The target, a carboxymuconolactone decarboxylase-like domain-containing protein from Actinomycetes: MSRLTTPASEDITAEAESALGTVGRQFGFVPNMFAMLASNPAVLDVVMSLQGSLGRVLDAKTRHTIALAVSEANGCDYCLAVHSYVSAELGGMSSDDIDLARSGSSIDPKRAAVARFAQRVVETRGKVGDSDLAAVRGAGYADSQILAIVTVAVQTLLTNYINNVNQTVIDIPAAGTAA

The starting design, a 94-residue minibinder: GKSLEEIAEELADELSEALDRAEKAEPKSEEDLHLQFFDARRIAGKVMKVMEKIPDSPAARRIRRRLRKLKRRVRKLLKKYPSQRLHFLYFLDN

Folding the sequences together gives this model.
């Protein structure tokens, strides 16, 4: 059961309604987190602006891998449901690759280094060791891309914390659990 | 393969079927409500994305008329389950 109010549709501002329209176009529907964020248009704007600004800093599968790895490390079940859905439906990631990403790895060695590094960033609160930096550099990431990895990891943490505080109700069925 | 119009018609069929299920749903909790409406939300979004790509034509106008009827069904459902309204904004605001 969620702990923060999700506003009724008649109680949101025109600004929030417009923003949710953009979310709906992007996802095909409005996920629960965004419906809840509509009670604070400034916060909704921050979350959407980060997604927009970070949408091209790394390829999509790398961004999805970071989101899965960080959400697992931070224990956000809502975020894992959403990122697993998006990774499969929009990102073309196999269930095996999604499972590996959650564990801090990947079917691709370069993305595996990113997944591990992103989890290290979360676990250490940014105080990663020299060997952590060496590993991600050794996988072929330039320092400007390492900044992008950190920023995407923290973007994921933002929504992890919001959803964990709210105990956001999961509105996407678990992938691969049909029978 | 299939034209965009054919894809839109198939998605409209699927949406109608998902709405049939949602209209008959007896949700036991907030989570159950969201999960029972998931197909309707997802398919509604997909058909609108396809319709954005279809140029005006008699076929496109027929499909839009069909979608207006489906939007009315959604609005009727939303009177019973108003917490779902925000989740359908893309479909409804077109």

The site consists largely of two target loops, one carrying Phe29, Val30 and Asn32, the other running from Val169 to Pro173. Helix 2 of the binder lies across both and reaches target Tyr85. Helix 4 meets the first loop and the neighboring target helix around Leu20 and Arg25.

All structures and binding effects described here are computed, not measured. Each trial makes one mutation in the parent, meaning the best binder so far.

## Trial 1: Arg41→Tyr

Binder Arg41, in helix 2, rests against target Phe29 and hydrogen-bonds to the backbone of target Asp171. With tyrosine in its place, the predicted interaction is greatly reinforced, and this design becomes the parent.

Tyr41 keeps both contacts, and its rigid ring probably suits Phe29 better than a flexible, charged chain. Elsewhere, binder Leu86 gains packing and a backbone hydrogen bond with target Val30, and binder His87 bonds to Asp171, though Leu86 and binder Leu35 give up some other packing.

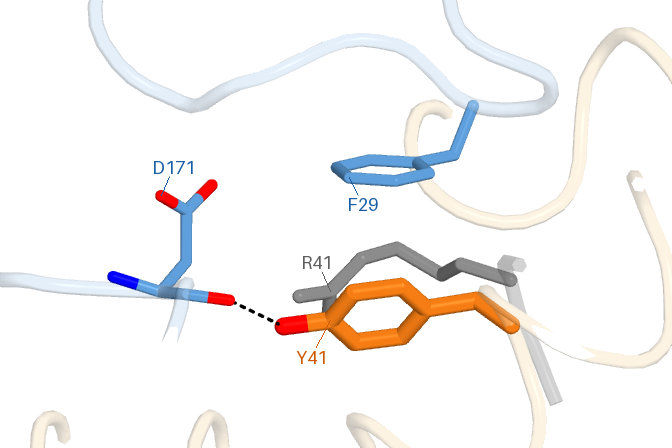
Arg41→Tyr beside target Phe29 and Asp171, with the old side chain gray, the new one orange and target residues blue. Here and below, any dashes link polar atoms that lie close in one sampled model; some don't hold up in repeat predictions, and the text doesn't count them.

## Trial 2: Leu86→Val

In helix 4, binder Leu86 touches target Leu20, Val30 and Ala35. Once it is shortened to valine, the binder is expected to grip far more loosely than the parent.

Val86 loses Leu20 and the backbone bond to Val30, suggesting that valine is too short to span this hydrophobic patch.

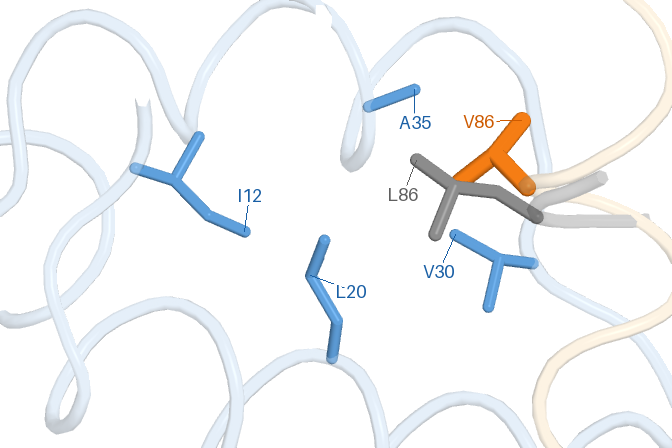
Leu86→Val among target Ile12, Leu20, Val30 and Ala35.

## Trial 3: Tyr41→Met

Methionine replaces the binder tyrosine that links target Phe29 and Asp171. Computed scoring places the mutation far below the parent.

Met41 still touches Phe29 but makes no bond to Asp171, and binder Leu86 and His87 lose the contacts they gained with tyrosine. Hydrophobic contact alone appears insufficient here.

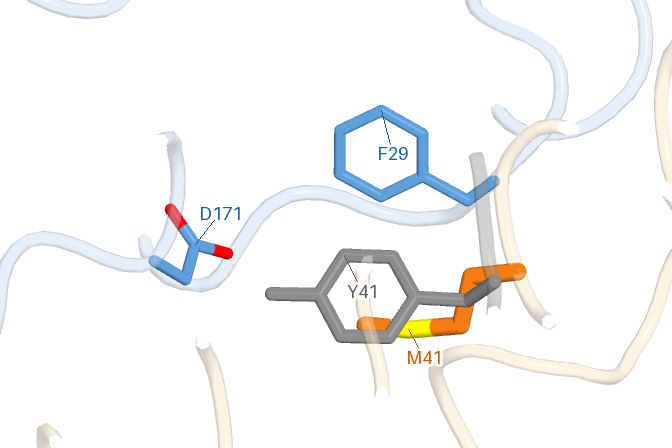
Tyr41→Met beside target Phe29 and Asp171.

## Trial 4: Tyr41→Leu

The same binder tyrosine, contacting target Phe29 and Asp171, now becomes a branched leucine. Due to this mutation, the modelled interaction is undermined, so Tyr41 stays.

Like methionine, leucine retains Phe29 and loses the Asp171 bond. Both results suggest that tyrosine's value lies in combining a ring with a hydrogen-bond donor.

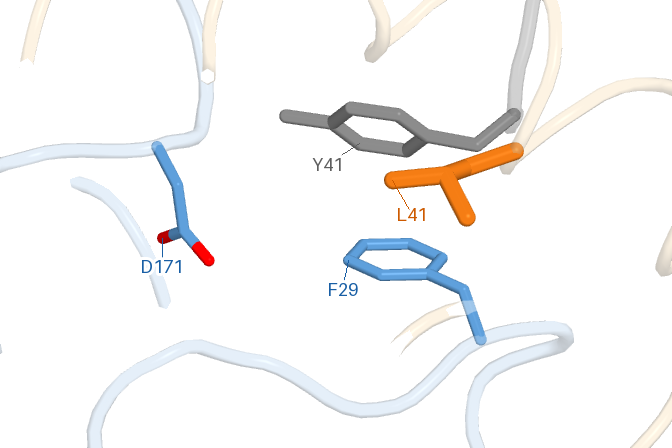
Tyr41→Leu beside target Phe29 and Asp171.

## Trial 5: Glu31→Trp

Binder Glu31, early in helix 2, lies against target Val169. Once it becomes tryptophan, the predicted grip is much looser than the parent's.

The variant has no reliable placement on the target, so its contacts are unknown. The large ring may not fit, or the lost charge may matter.

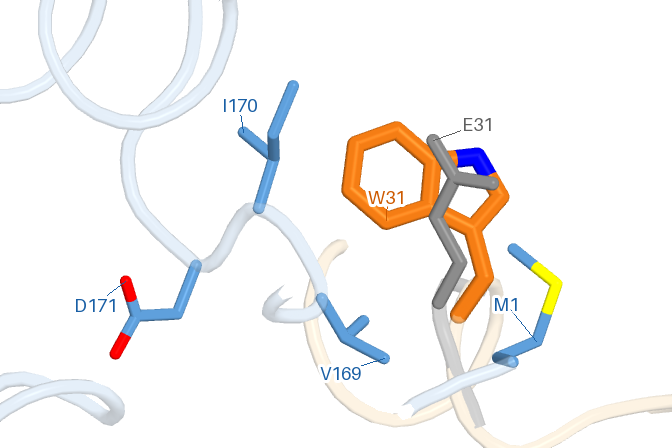
Glu31→Trp, laid onto the parent's pose, near target Met1, Val169, Ile170 and Asp171.

## Trial 6: Gly45→His

Histidine adds a side chain at binder Gly45, which only grazes target Gly28. The prediction puts this variant far below the parent.

No dependable bound arrangement emerges. Glycine plausibly lets helix 2 approach the target backbone more closely than a ring allows.

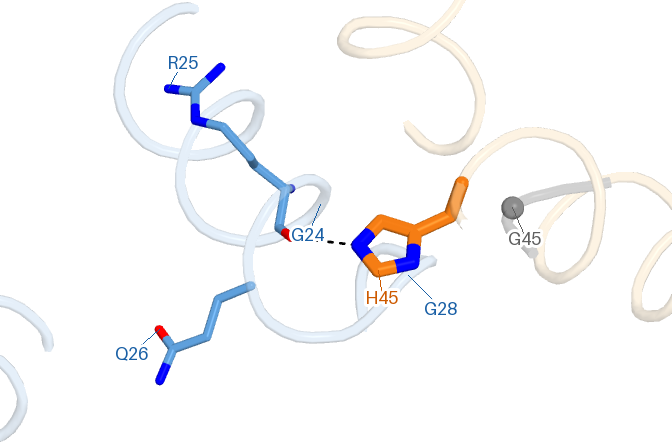
Gly45→His near target Gly24, Arg25, Gln26 and Gly28.

## Trial 7: Phe38→Trp

Binder Phe38 nestles among target Tyr85, Ile172 and Pro173. Enlarging it to tryptophan severely undermines the predicted interaction.

Trp38 keeps those partners and adds target Phe29 and Asp171. However, binder Leu86 loses target Val30, and binder His87 loses its bond to Asp171. The larger ring may shift helix 4, so that extra local contact costs more than it earns.

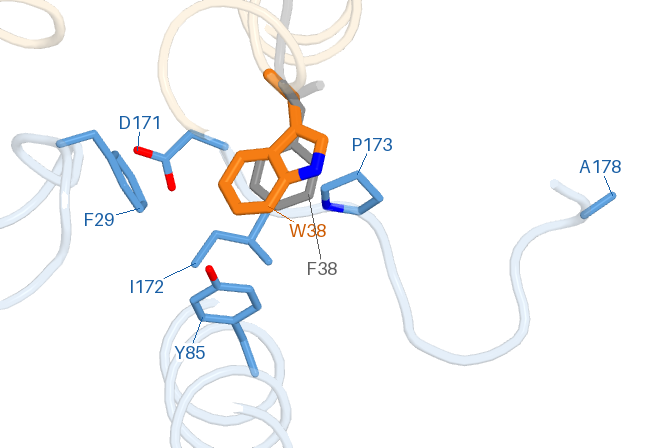
Phe38→Trp among target Phe29, Tyr85, Asp171, Ile172 and Pro173.

## Trial 8: Lys49→Arg

Binder Lys49 donates a hydrogen bond to the backbone of target Gln26. Once arginine replaces it, the binder is expected to hold less tightly than the parent.

Arg49 has the same charge and makes the same bond, so the contacts do not explain the decline.

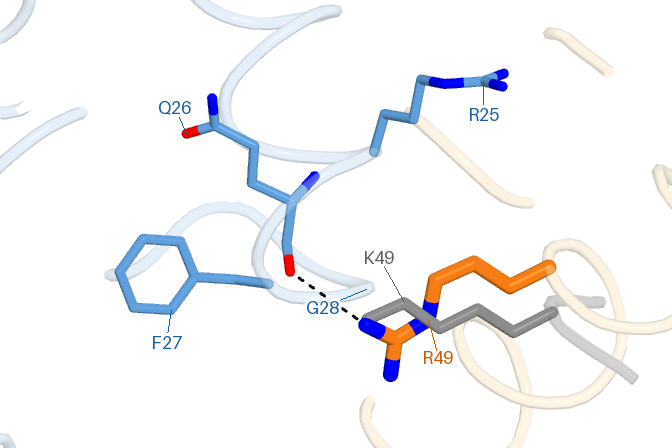
Lys49→Arg near target Arg25, Gln26, Phe27 and Gly28.

## Trial 9: Glu30→Asp

Aspartate shortens binder Glu30, which leans on target Val169, by one carbon. Computed scoring ranks the result far beneath the parent.

Asp30 only brushes Val169, and binder His34 and Leu86 lose their hydrogen bonds to the target. With charge unchanged, reach is the likely issue.

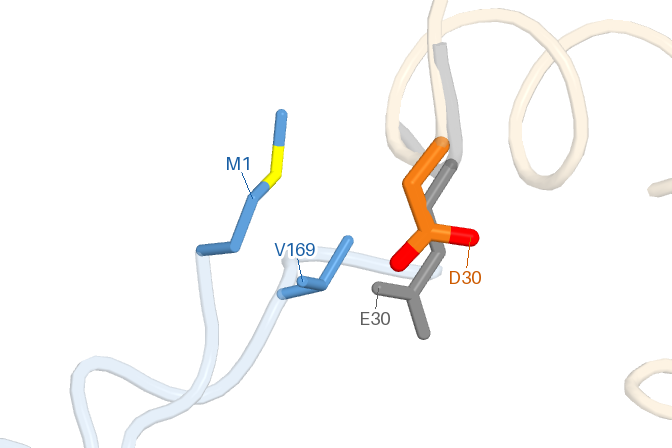
Glu30→Asp near target Met1 and Val169.

## Trial 10: His34→Gln

Binder His34 hydrogen-bonds to target Asn32 and sits against target Val169 and Asp171. Due to the change to glutamine, the modelled interaction is greatly weakened.

Gln34 preserves the Asn32 bond and the Val169 contact but loses Asp171. The flat ring seems to supply packing that an amide cannot.

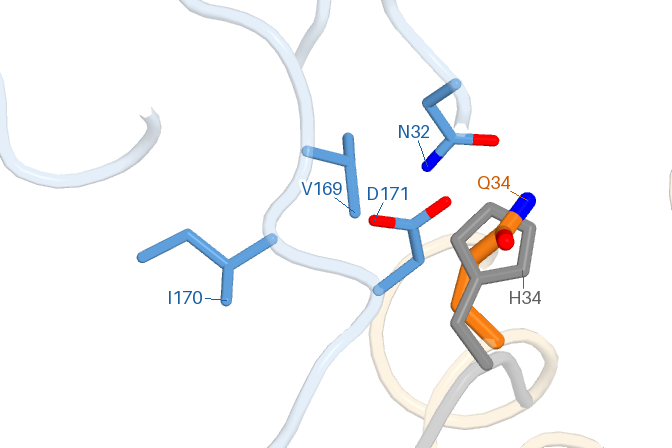
His34→Gln among target Asn32, Val169, Ile170 and Asp171.

## Trial 11: Glu31→Ile

Isoleucine puts a hydrophobic side chain where binder Glu31 meets target Val169. Once it is in place, the binder is predicted to grip far more loosely than the parent.

As with tryptophan, the binding arrangement is uncertain. Two differently sized replacements faring poorly suggests that this position favors glutamate's polarity or flexibility, despite its nonpolar neighbor.

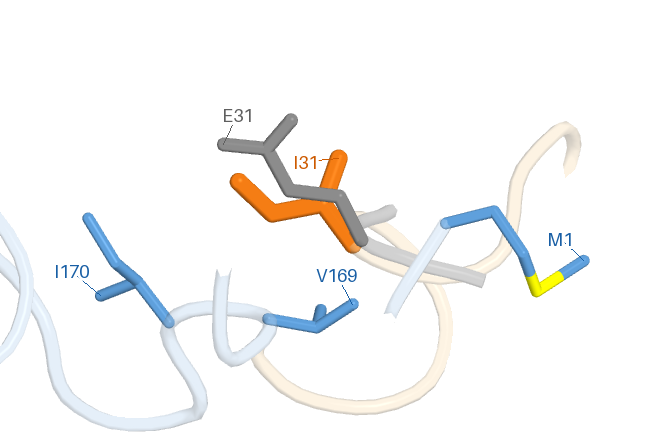
Glu31→Ile near target Met1, Val169 and Ile170.

## Trial 12: Lys46→Arg

Binder Lys46 forms a salt bridge with target Glu89 in the parent. The calculation places arginine here far below lysine.

Arg46 finds no lasting target partner, and binder Leu86 loses its backbone bond to target Val30. The bridge apparently depends on geometry as well as charge.

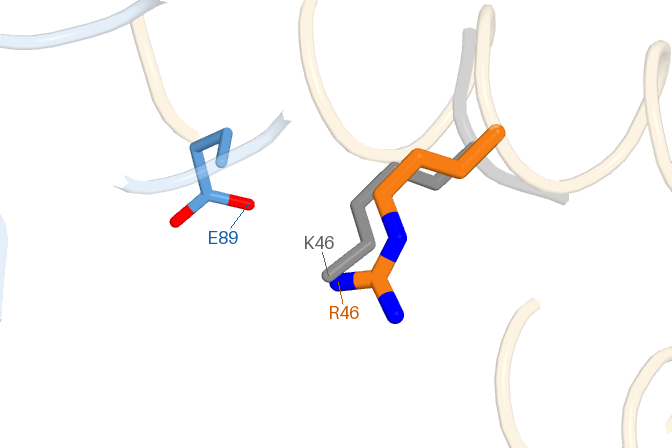
Lys46→Arg near target Glu89.

## Trial 13: Ala22→Asn

Binder Ala22, in helix 1, has no steady contact with the target. With asparagine there, the predicted interaction is undermined.

Asn22 also stays off the interface, yet binder His34 and Leu86 lose their hydrogen bonds to the target. Asparagine is a poorer helix former and may disturb the supporting fold.

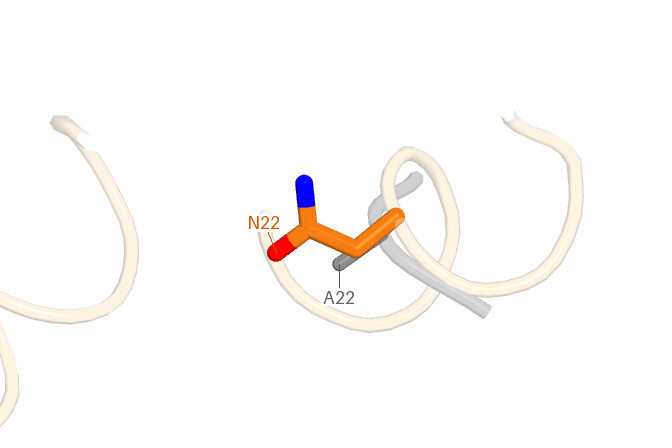
Ala22→Asn, with no target residue close enough to draw.

## Trial 14: Arg42→Phe

Binder Arg42 lies against target Tyr85. Once phenylalanine takes its place, the expected hold is much weaker than the parent's.

The variant cannot be positioned with confidence. A rigid ring may fit poorly where a flexible, charged chain sits, even beside an aromatic partner.

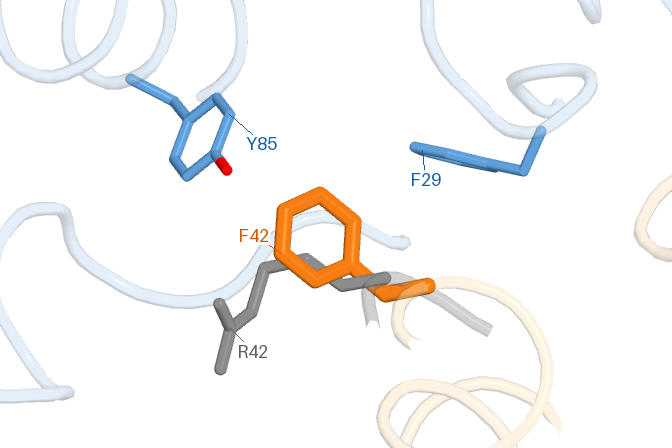
Arg42→Phe near target Phe29 and Tyr85.

## Trial 15: Ala40→Val

Valine enlarges binder Ala40, a helix 2 residue with no consistent target partner. Computed scoring places it below the parent.

Val40 gains no partner either, while binder Leu86 loses target Val30, whose backbone bonds to binder His87 instead. The effect is presumably indirect, perhaps because a beta-branched side chain strains the helix.

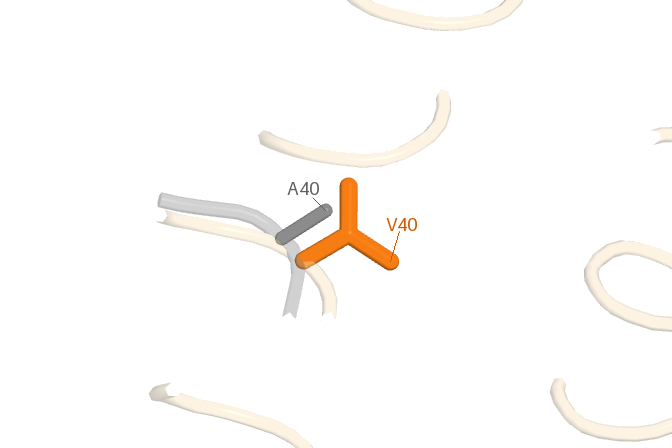
Ala40→Val, with no target residue near enough to show.

## Trial 16: Gly45→Tyr

Binder Gly45, in light contact with target Gly28, now becomes tyrosine. Due to this mutation, the predicted interaction is sharply undermined.

As with histidine, no trustworthy complex results, which supports the inference that there is little room here.

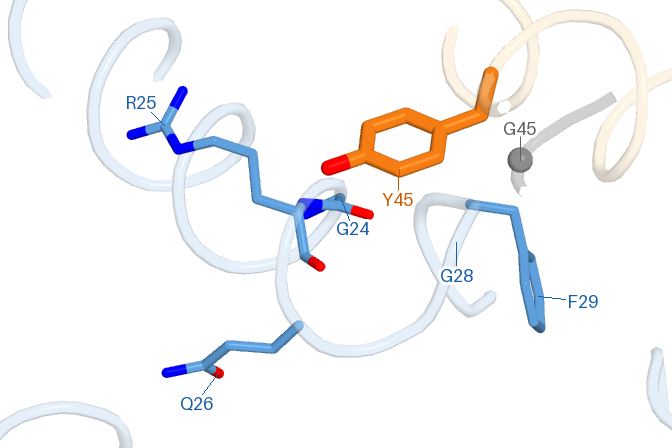
Gly45→Tyr near target Gly24, Arg25, Gln26, Gly28 and Phe29.

## Trial 17: Gln84→Met

Binder Gln84, in helix 4, makes no persistent target contact. Once it becomes methionine, the binder is predicted to grip more tightly than the parent, and the mutation is kept.

Met84 has no steady target partner either, so contacts do not explain the gain. It may stabilize the helix that presents binder Arg85, Leu86 and His87.

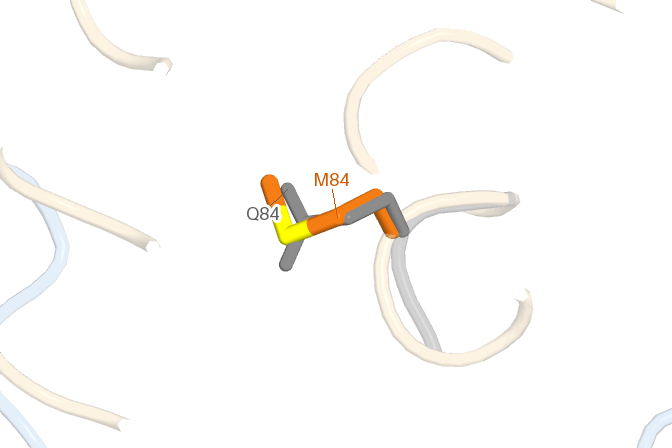
Gln84→Met, with no target residue close enough to draw.

## What the predictions favor

The best design overall carries Arg41→Tyr and Gln84→Met: GKSLEEIAEELADELSEALDRAEKAEPKSEEDLHLQFFDAYRIAGKVMKVMEKIPDSPAARRIRRRLRKLKRRVRKLLKKYPSMRLHFLYFLDN

Its interface is confidently modelled, and its predicted binding is far better than the starting design's.

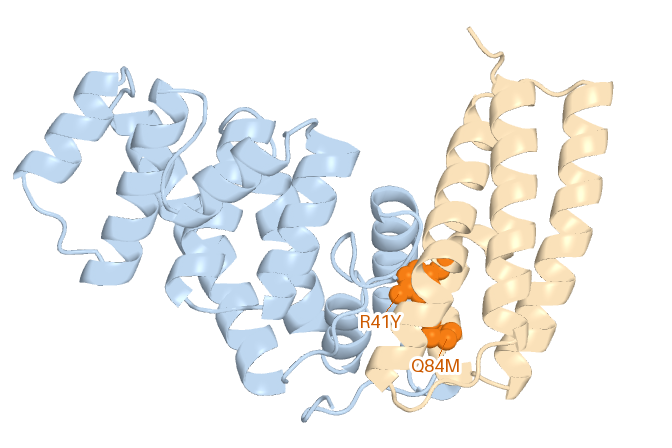
The whole final complex, with the target pale blue, the binder pale orange, and binder Tyr41 and Met84 as orange spheres.

On binder helix 2, the predictions favor a hydrogen-bonding aromatic at position 41, joining target Phe29 to the Asp171 backbone. They prefer phenylalanine at 38 for the patch formed by target Tyr85, Ile172 and Pro173, and histidine at 34 for both packing and a bond to target Asn32. Long, charged side chains surround this core: binder Glu30 and Glu31 at target Val169, binder Arg42 at target Tyr85, and lysines at binder positions 46 and 49.

On helix 4, position 86 appears to need leucine's reach across target Leu20, Val30 and Ala35, and methionine is favored at 84. Binder Arg85, His87, Leu89 and Tyr90 also contact the target, but their alternatives are untested.

The predictions argue against rings at binder position 45, a larger ring at 38, shorter side chains at 30 or 86, and hydrophobic replacements for Glu31, Tyr41 or Arg42. They also disfavor swapping Lys46 or Lys49 for arginine, and trading Ala22 or Ala40 for poorer helix formers, even though both alanines lie off the interface.